The site on this target, a response regulator receiver domain-containing protein from Leeuwenhoekiella, poses a mixed chemical problem. A binder must cover aromatic and aliphatic side chains on helices, satisfy backbone groups along a strand and nearby loops, and accommodate positively charged residues. The binder here is a nanobody, numbered sequentially along its chain, as is the target. All structures and binding outcomes below are computed, not measured.

Target sequence: MAEDYILSIEDNNTDIALMNRIFQKNIPHYGIKHISDGQEAVAFLESEAFRLQQPKLVLLDIKVPRLNGLQILKKFRKIEAYLGIPVVMMSSSDRKDEIIKAYKLGANSFIEKPRNYPELSKALPALINYWIVYNK

Starting nanobody: QVQLVESGGALVQPGGSLRLSCAASGFTFPFVQMRWYRQAPGKEREWVAGMIIEHGLTSYEDSVKGRFTISRDDARNTVYLQMNSLKPEDTAVYYCNVKLIRQYWGQGTQVTVSS

In silico complex, binder last:
């Protein structure tokens, strides 16, 4: 992987397909990589491959099999070498306790997952610009 | 360039009130948490209050709950800390803080509560 990329930790195949389409059409300068399982996500975050080519941003769904997104975030934020990588939490719910916990664990943002293609195609470029382009 | 500028610090009597402002520039709400910290002489900087801007969720350190209120003005990119029923123990330099990729701090504003 020689190009800059976004890491998506998400198990919903519909959302994955929509994200792929948006990156292809609207965000051509960044690749997107998907991992659909929480234990596989942690293994990747700890891998040599990740160390050699870090993502520009991590999109992290709370509901992911085997290890949920808050658990993944907690593990990831213990790795000091990667503290500079923005993590945006995504959830289909807006439970206040999850939002507060995500920020305490080191999330940069928490958003409610967009429900359709128009909302997602607007939200993803905005998040990328905010965290990668404008907030260095 | 990210900047945070606090204002509103003053000398007040115990039981008094004061409103601090933190004017932010170089970034926009809403994807951030804005925080207030304070540092008394000879002590470590301690968290006082925070607001997760997008969700309007506020939290407070136990010793200030019910006395302090954090609020915001999105049009002015400004966060406020309303401090009521002030005590001598609230004497400190108050700092505004935001975490983007890294943390940013203001220069601080002095609050002194003394009779």

At the start, F31 and V32 in the binder's CDR1 lie against target Y130, and F31 also reaches target I111, L127 and W131. In CDR2, I52, H55 and L57 gather around target I99. In CDR3, the L100 backbone hydrogen-bonds to target N108, while I101 rests on target G84, P86 and N135.

## Variant 1: V32→P

The V32→P variant shows far better predicted binding and becomes the current lead. Valine lay against target Y130, whereas proline meets target W131. The binder's backbone hydrogen bond to target Y130 passes from T28 to P30, F29 reaches target Y134, and E54 bonds to target Y103, although F31 gives up target S109 and L127. Proline restricts the backbone, so it may favor a better-fitting shape of CDR1.

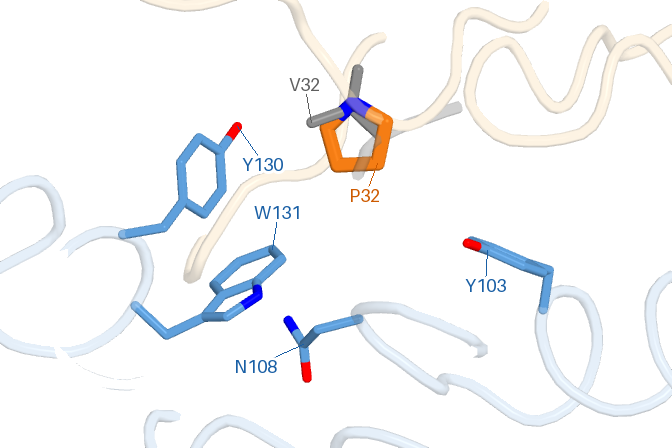
V32→P, with the old side chain in gray, the new one in orange, and target Y103, N108, Y130 and W131 in blue. Only one of the repeated predictions is pictured each time, with dashes for its possible hydrogen bonds; some don't hold up in repeat predictions, and the text doesn't count them.

## Variant 2: P32→G/I101→M

Against the target, P32→G/I101→M is predicted to perform worse than the current lead. Glycine only grazes target W131, and methionine keeps isoleucine's contacts except target N135. The hydrogen bond from binder P30 to target Y130 also disappears. A looser CDR1 is a plausible cause, but the two substitutions cannot be separated.

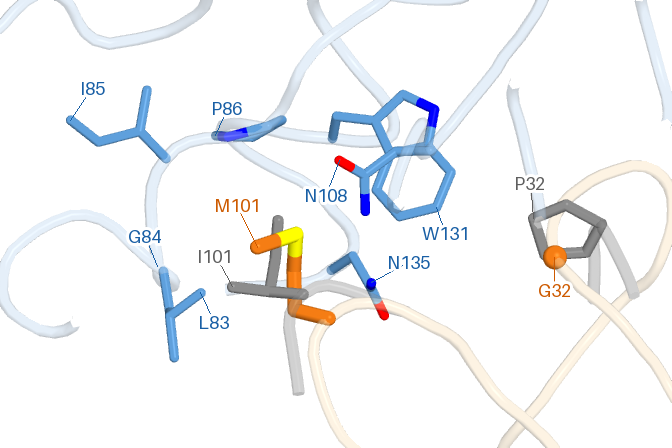
P32→G and I101→M with target G84, P86, W131 and N135.

## Variant 3: I52→V/L57→N/L100→F

In this model, I52→V/L57→N/L100→F appears to leave the binder far worse at binding. In the lead, I52 and L57 together cover target K96, I99, I100 and Y103. No reliable arrangement emerges for the variant. Smaller or more polar side chains may cover that greasy helix poorly, or phenylalanine may disturb the backbone bond to target N108.

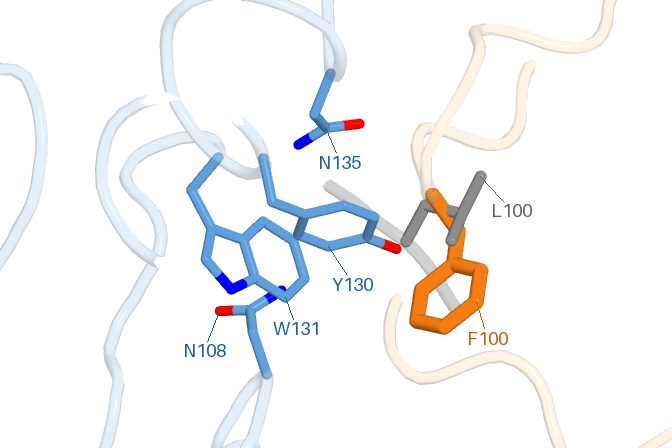
L100→F with target N108, Y130, W131 and N135.

## Variant 4: F29→Y/I101→D

With F29→Y/I101→D, predicted binding moves sharply downward, and the binder cannot be placed with confidence. Tyrosine adds a hydroxyl to a ring that lay on target Y130 and Y134. Aspartate puts a charge where isoleucine touched target P86 and W131, and stripping water from it there is probably costly.

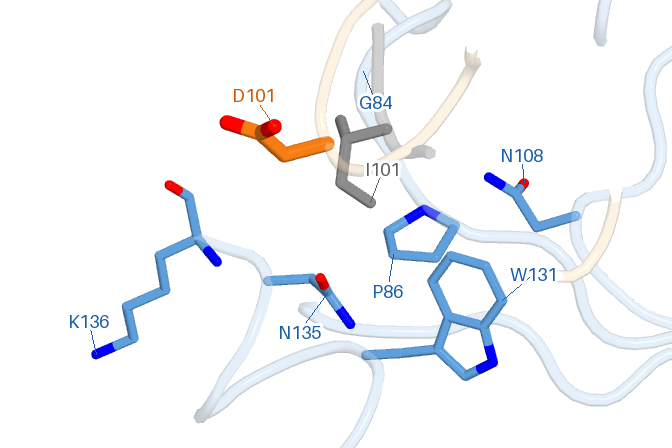
I101→D with target G84, P86, W131 and N135.

## Variant 5: F31→Y

F31→Y is predicted to destabilize the complex. In the lead, this CDR1 phenylalanine only brushes target Y130, and tyrosine does the same. The added hydroxyl is disfavored, but the contacts do not show why.

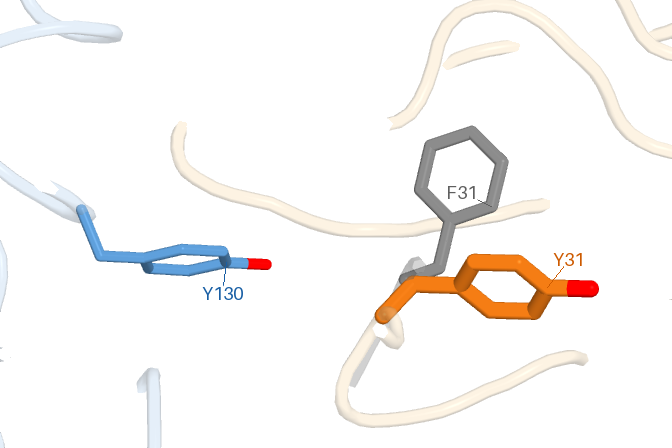
F31→Y beside target Y130.

## Variant 6: I101→W

The I101→W variant shows poorer predicted binding. Isoleucine fits against target G84, P86, W131 and N135, of which tryptophan retains only N135. Binder K99 gains a contact with target G106, but the large indole seems unable to settle in this version of the interface.

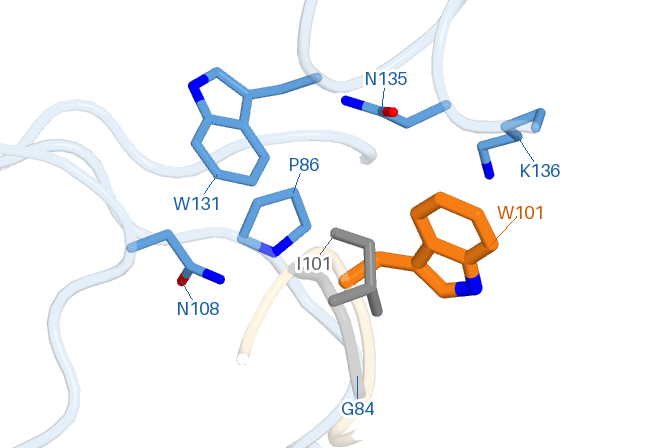
I101→W with target G84, P86, W131 and N135.

## Variant 7: L57→I/K99→Y/I101→W

L57→I/K99→Y/I101→W performs far worse than the current lead in the prediction. Tyrosine removes a positive charge near target R77, which should relieve repulsion, while isoleucine changes the branching beside target K96 and I99. Tryptophan was already unfavorable alone, but without a dependable structure the larger loss cannot be assigned.

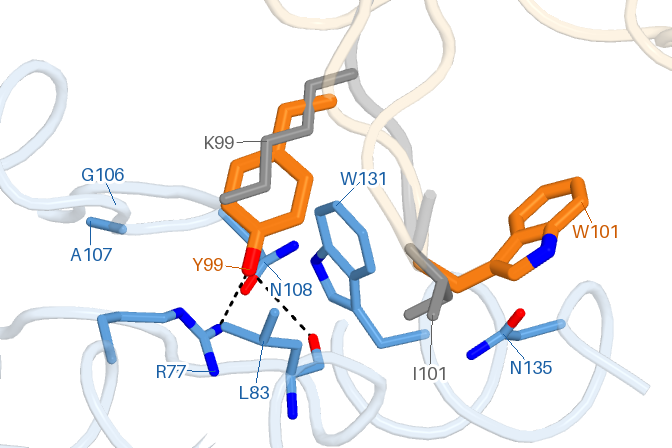
K99→Y and I101→W with target R77, L83, G106, W131 and N135.

## Variant 8: F31→Y/L57→I/K99→Y

In this model, F31→Y/L57→I/K99→Y appears to leave the binder much worse at binding, with no trustworthy placement. The same substitutions beside target I99 and R77 now accompany a tyrosine near target Y130 that was unfavorable by itself. They do not rescue it, and their individual effects remain unknown.

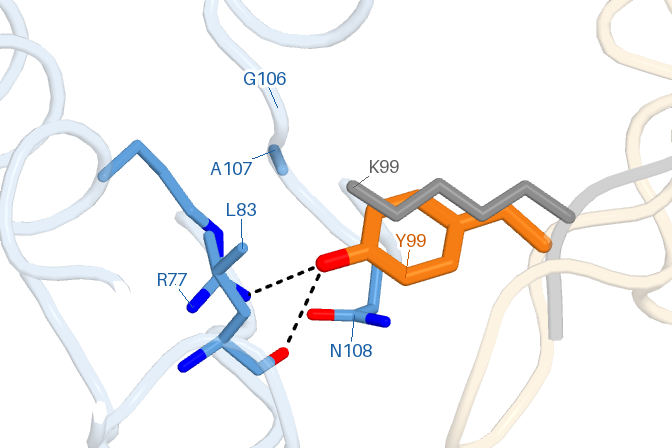
K99→Y with target R77, L83, G106 and N108.

## Variant 9: E54→I/H55→R/I101→P

E54→I/H55→R/I101→P sends predicted binding steeply downward. In the lead, E54 hydrogen-bonds to target Y103 and S109, and H55 to the backbone of target F110. Isoleucine's side chain cannot make such bonds, arginine has a different reach, and proline constrains CDR3. Any of these could matter, since the resulting geometry is uncertain.

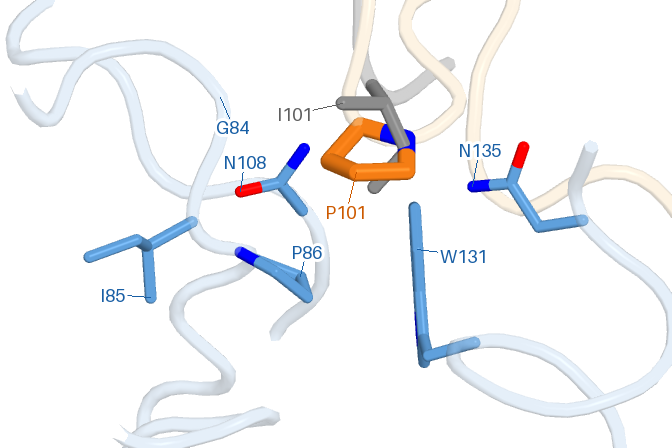
I101→P with target G84, P86, W131 and N135.

## Variant 10: I52→V/S59→Y

I52→V/S59→Y leaves the predicted stability of the complex about unchanged, so the lead stays. In CDR2, the shorter valine keeps target Y103 but loses target I99 and I100. Tyrosine retains serine's contact with target I100 and extends to target K104. Loss and gain may roughly cancel.

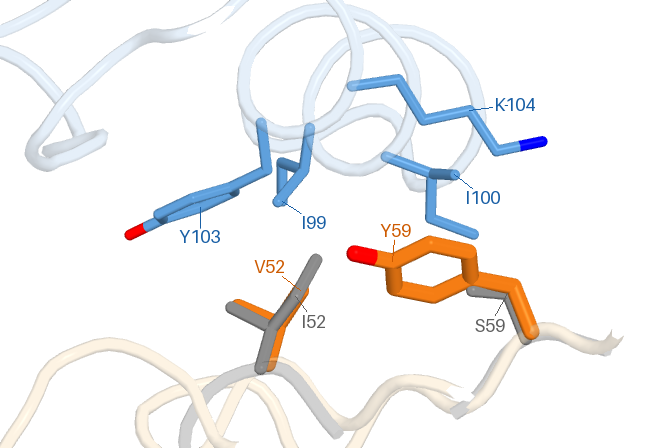
I52→V and S59→Y with target I99, I100, Y103 and K104.

## Variant 11: P30→R/K99→Y/I101→W

The P30→R/K99→Y/I101→W variant shows better predicted binding and becomes the current lead. Where lysine faced a like charge, Y99 lies against target R77 and G106 and hydrogen-bonds to target R77 and the target L83 backbone. W101 bonds to the backbone of target W131 and reaches target Y134. R30 has no stable partner, and the backbone bond to target Y130 returns to binder T28.

Both CDR3 substitutions fared badly in variant 7. Replacing P30 may let the loops seat differently, although no variant tests this alone.

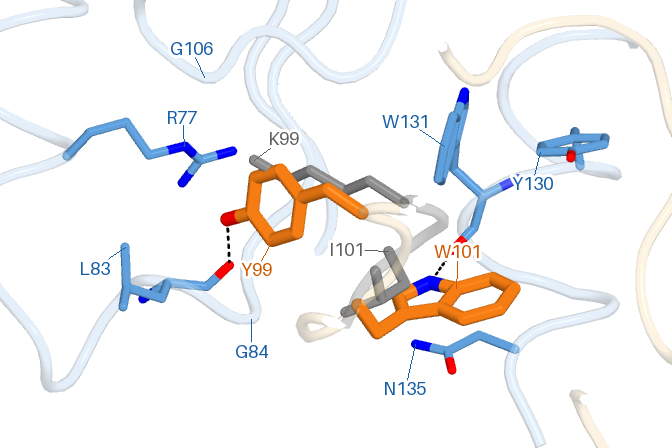
K99→Y and I101→W with target R77, L83, G106, W131 and N135.

## Variant 12: P32→V/Y99→M/W101→V

P32→V/Y99→M/W101→V is predicted to perform far worse than the current lead and yields no convincing complex. It removes the proline now resting on target Y130, the hydroxyl-bearing ring at target R77, and the indole against target W131 and Y134. Variant 1 suggests that losing proline contributes.

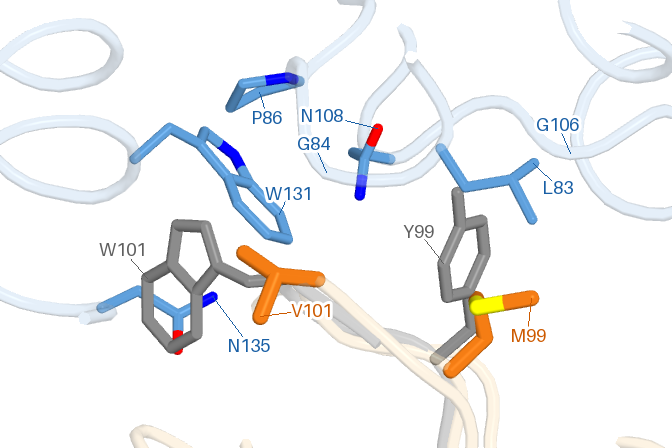
Y99→M and W101→V with target L83, P86, G106, W131 and N135.

## Variant 13: S59→R

In this model, S59→R appears to leave the binder far worse at binding. Serine just skims target I100, and tyrosine was tolerated in variant 10, so size alone is an unlikely explanation. Repulsion from target K96 or K104 is plausible, though the variant's placement is too uncertain to show it.

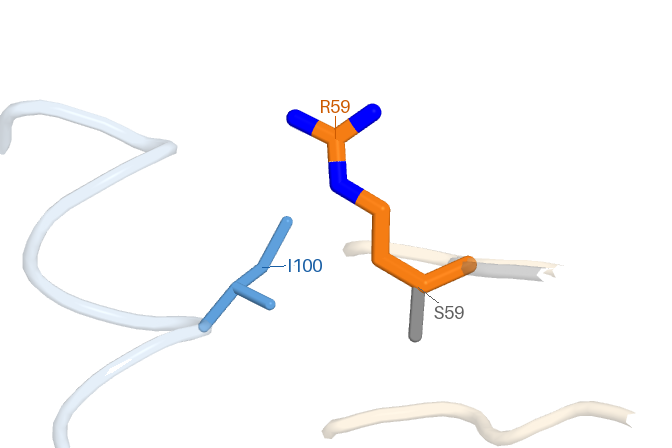
S59→R beside target I100, with the variant laid onto the earlier design's pose.

## Variant 14: Q33→G/I52→V/L100→Y

For Q33→G/I52→V/L100→Y, the direction of predicted binding is strongly downward. Binder Q33 and I52 both touch target Y103, so trimming them may uncover that ring. Tyrosine might also crowd the space L100 occupies beside target W131. No reliable structure distinguishes these possibilities.

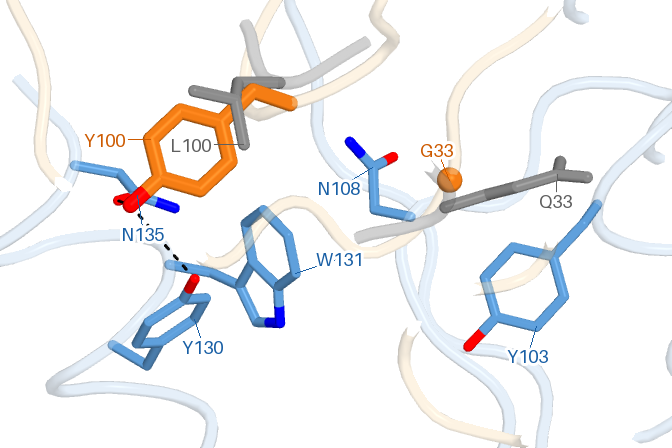
Q33→G and L100→Y with target Y103, N108, Y130 and W131.

## Variant 15: Q33→E/L57→I

Q33→E/L57→I stabilizes the modelled complex and gives a new lead. Glutamate rests on target Y103 as glutamine did. Isoleucine keeps target K96 and I99 and adds target I100, while binder T28 loses some packing against target Y130. Fuller coverage of the helix may explain the gain, but the new charge could also contribute.

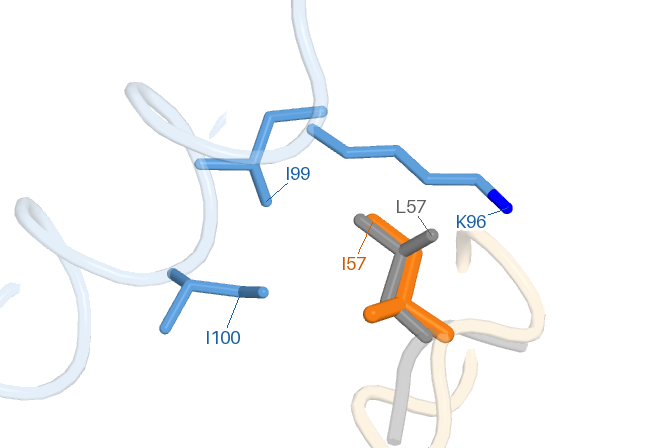
L57→I with target K96, I99 and I100.

## Variant 16: I57→A/Y99→F/L100→E

The I57→A/Y99→F/L100→E variant shows far poorer predicted binding, with no well-defined complex. Alanine offers little to cover target I99 and I100, phenylalanine lacks a hydroxyl for target R77 and L83, and glutamate brings charge beside target W131. Each is a plausible cost.

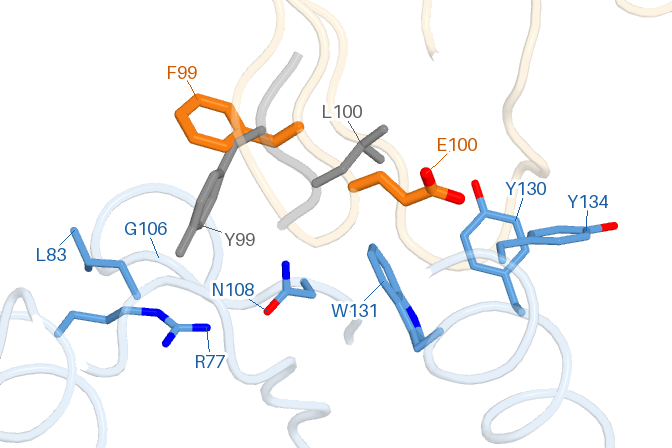
Y99→F and L100→E laid onto the earlier design's pose, with target R77, L83, N108 and W131.

## Variant 17: F29→L/W101→N

F29→L/W101→N is predicted to perform better than the current lead and replaces it. Neither residue at binder position 29 holds a steady contact. Asparagine gives up tryptophan's contacts with target P86, W131 and N135, instead touching target Y134 and bonding to its backbone. Binder P32 regains target W131. A small, neutral amide may suit this spot, though leucine could contribute indirectly.

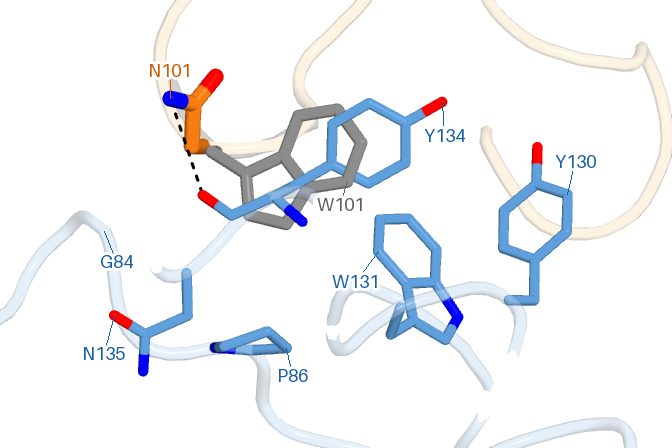
W101→N with target P86, W131, Y134 and N135.

## Variant 18: T28→V/E33→R

In this model, T28→V/E33→R appears to leave the binder far worse at binding, and its position is unresolved. T28 bonds to target Y130 through its backbone, which valine could in principle preserve. That makes the longer, oppositely charged arginine at target Y103 the likelier cause, though it is not tested alone.

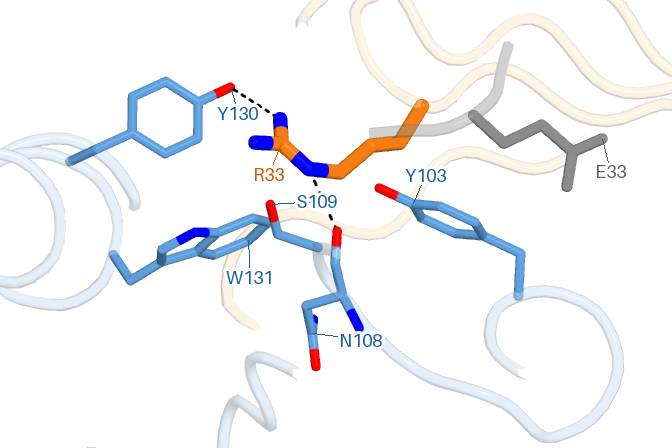
E33→R with target Y103, N108, S109, Y130 and W131.

## What the predictions favor

The best design is variant 17, predicted to bind far better than the start. It carries F29→L/P30→R/V32→P/Q33→E/L57→I/K99→Y/I101→N.

Final sequence: QVQLVESGGALVQPGGSLRLSCAASGFTLRFPEMRWYRQAPGKEREWVAGMIIEHGITSYEDSVKGRFTISRDDARNTVYLQMNSLKPEDTAVYYCNVYLNRQYWGQGTQVTVSS

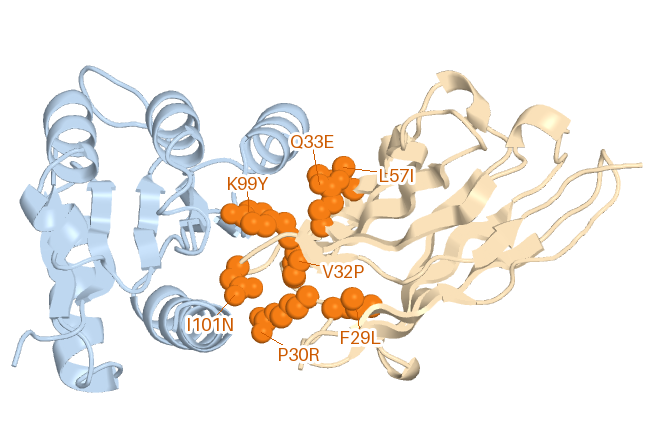
The whole final complex, with the target in pale blue, the binder in pale orange, and side chains that differ from the start as orange spheres.

In CDR1, the predictions favor F31 and P32 against target Y130 and W131, supported by backbone hydrogen bonds from binder G26, T28 and F31 to target tyrosines. Proline is the only gain isolated by a single substitution. Glutamate or glutamine at binder position 33 suits target Y103.

In CDR2, they favor branched hydrophobic side chains at 52 and 57 over target I99 and I100, with H55 bonding to the target F110 backbone. In CDR3, they favor Y99 facing target R77, L100 with its backbone bonded to target N108, and an uncharged residue at 101 that can bond to the target backbone.

The predictions disfavor arginine at binder position 59 and tyrosine at 31. Less certainly, because the substitutions came in combinations, they disfavor acids at 100 or 101, aromatic rings at 100, glycine at 32 or 33, arginine at 33, and small or polar residues at 57. These preferences depend on context: binder I57 and Y99 both appear in heavily penalized variants, yet both belong to the best design.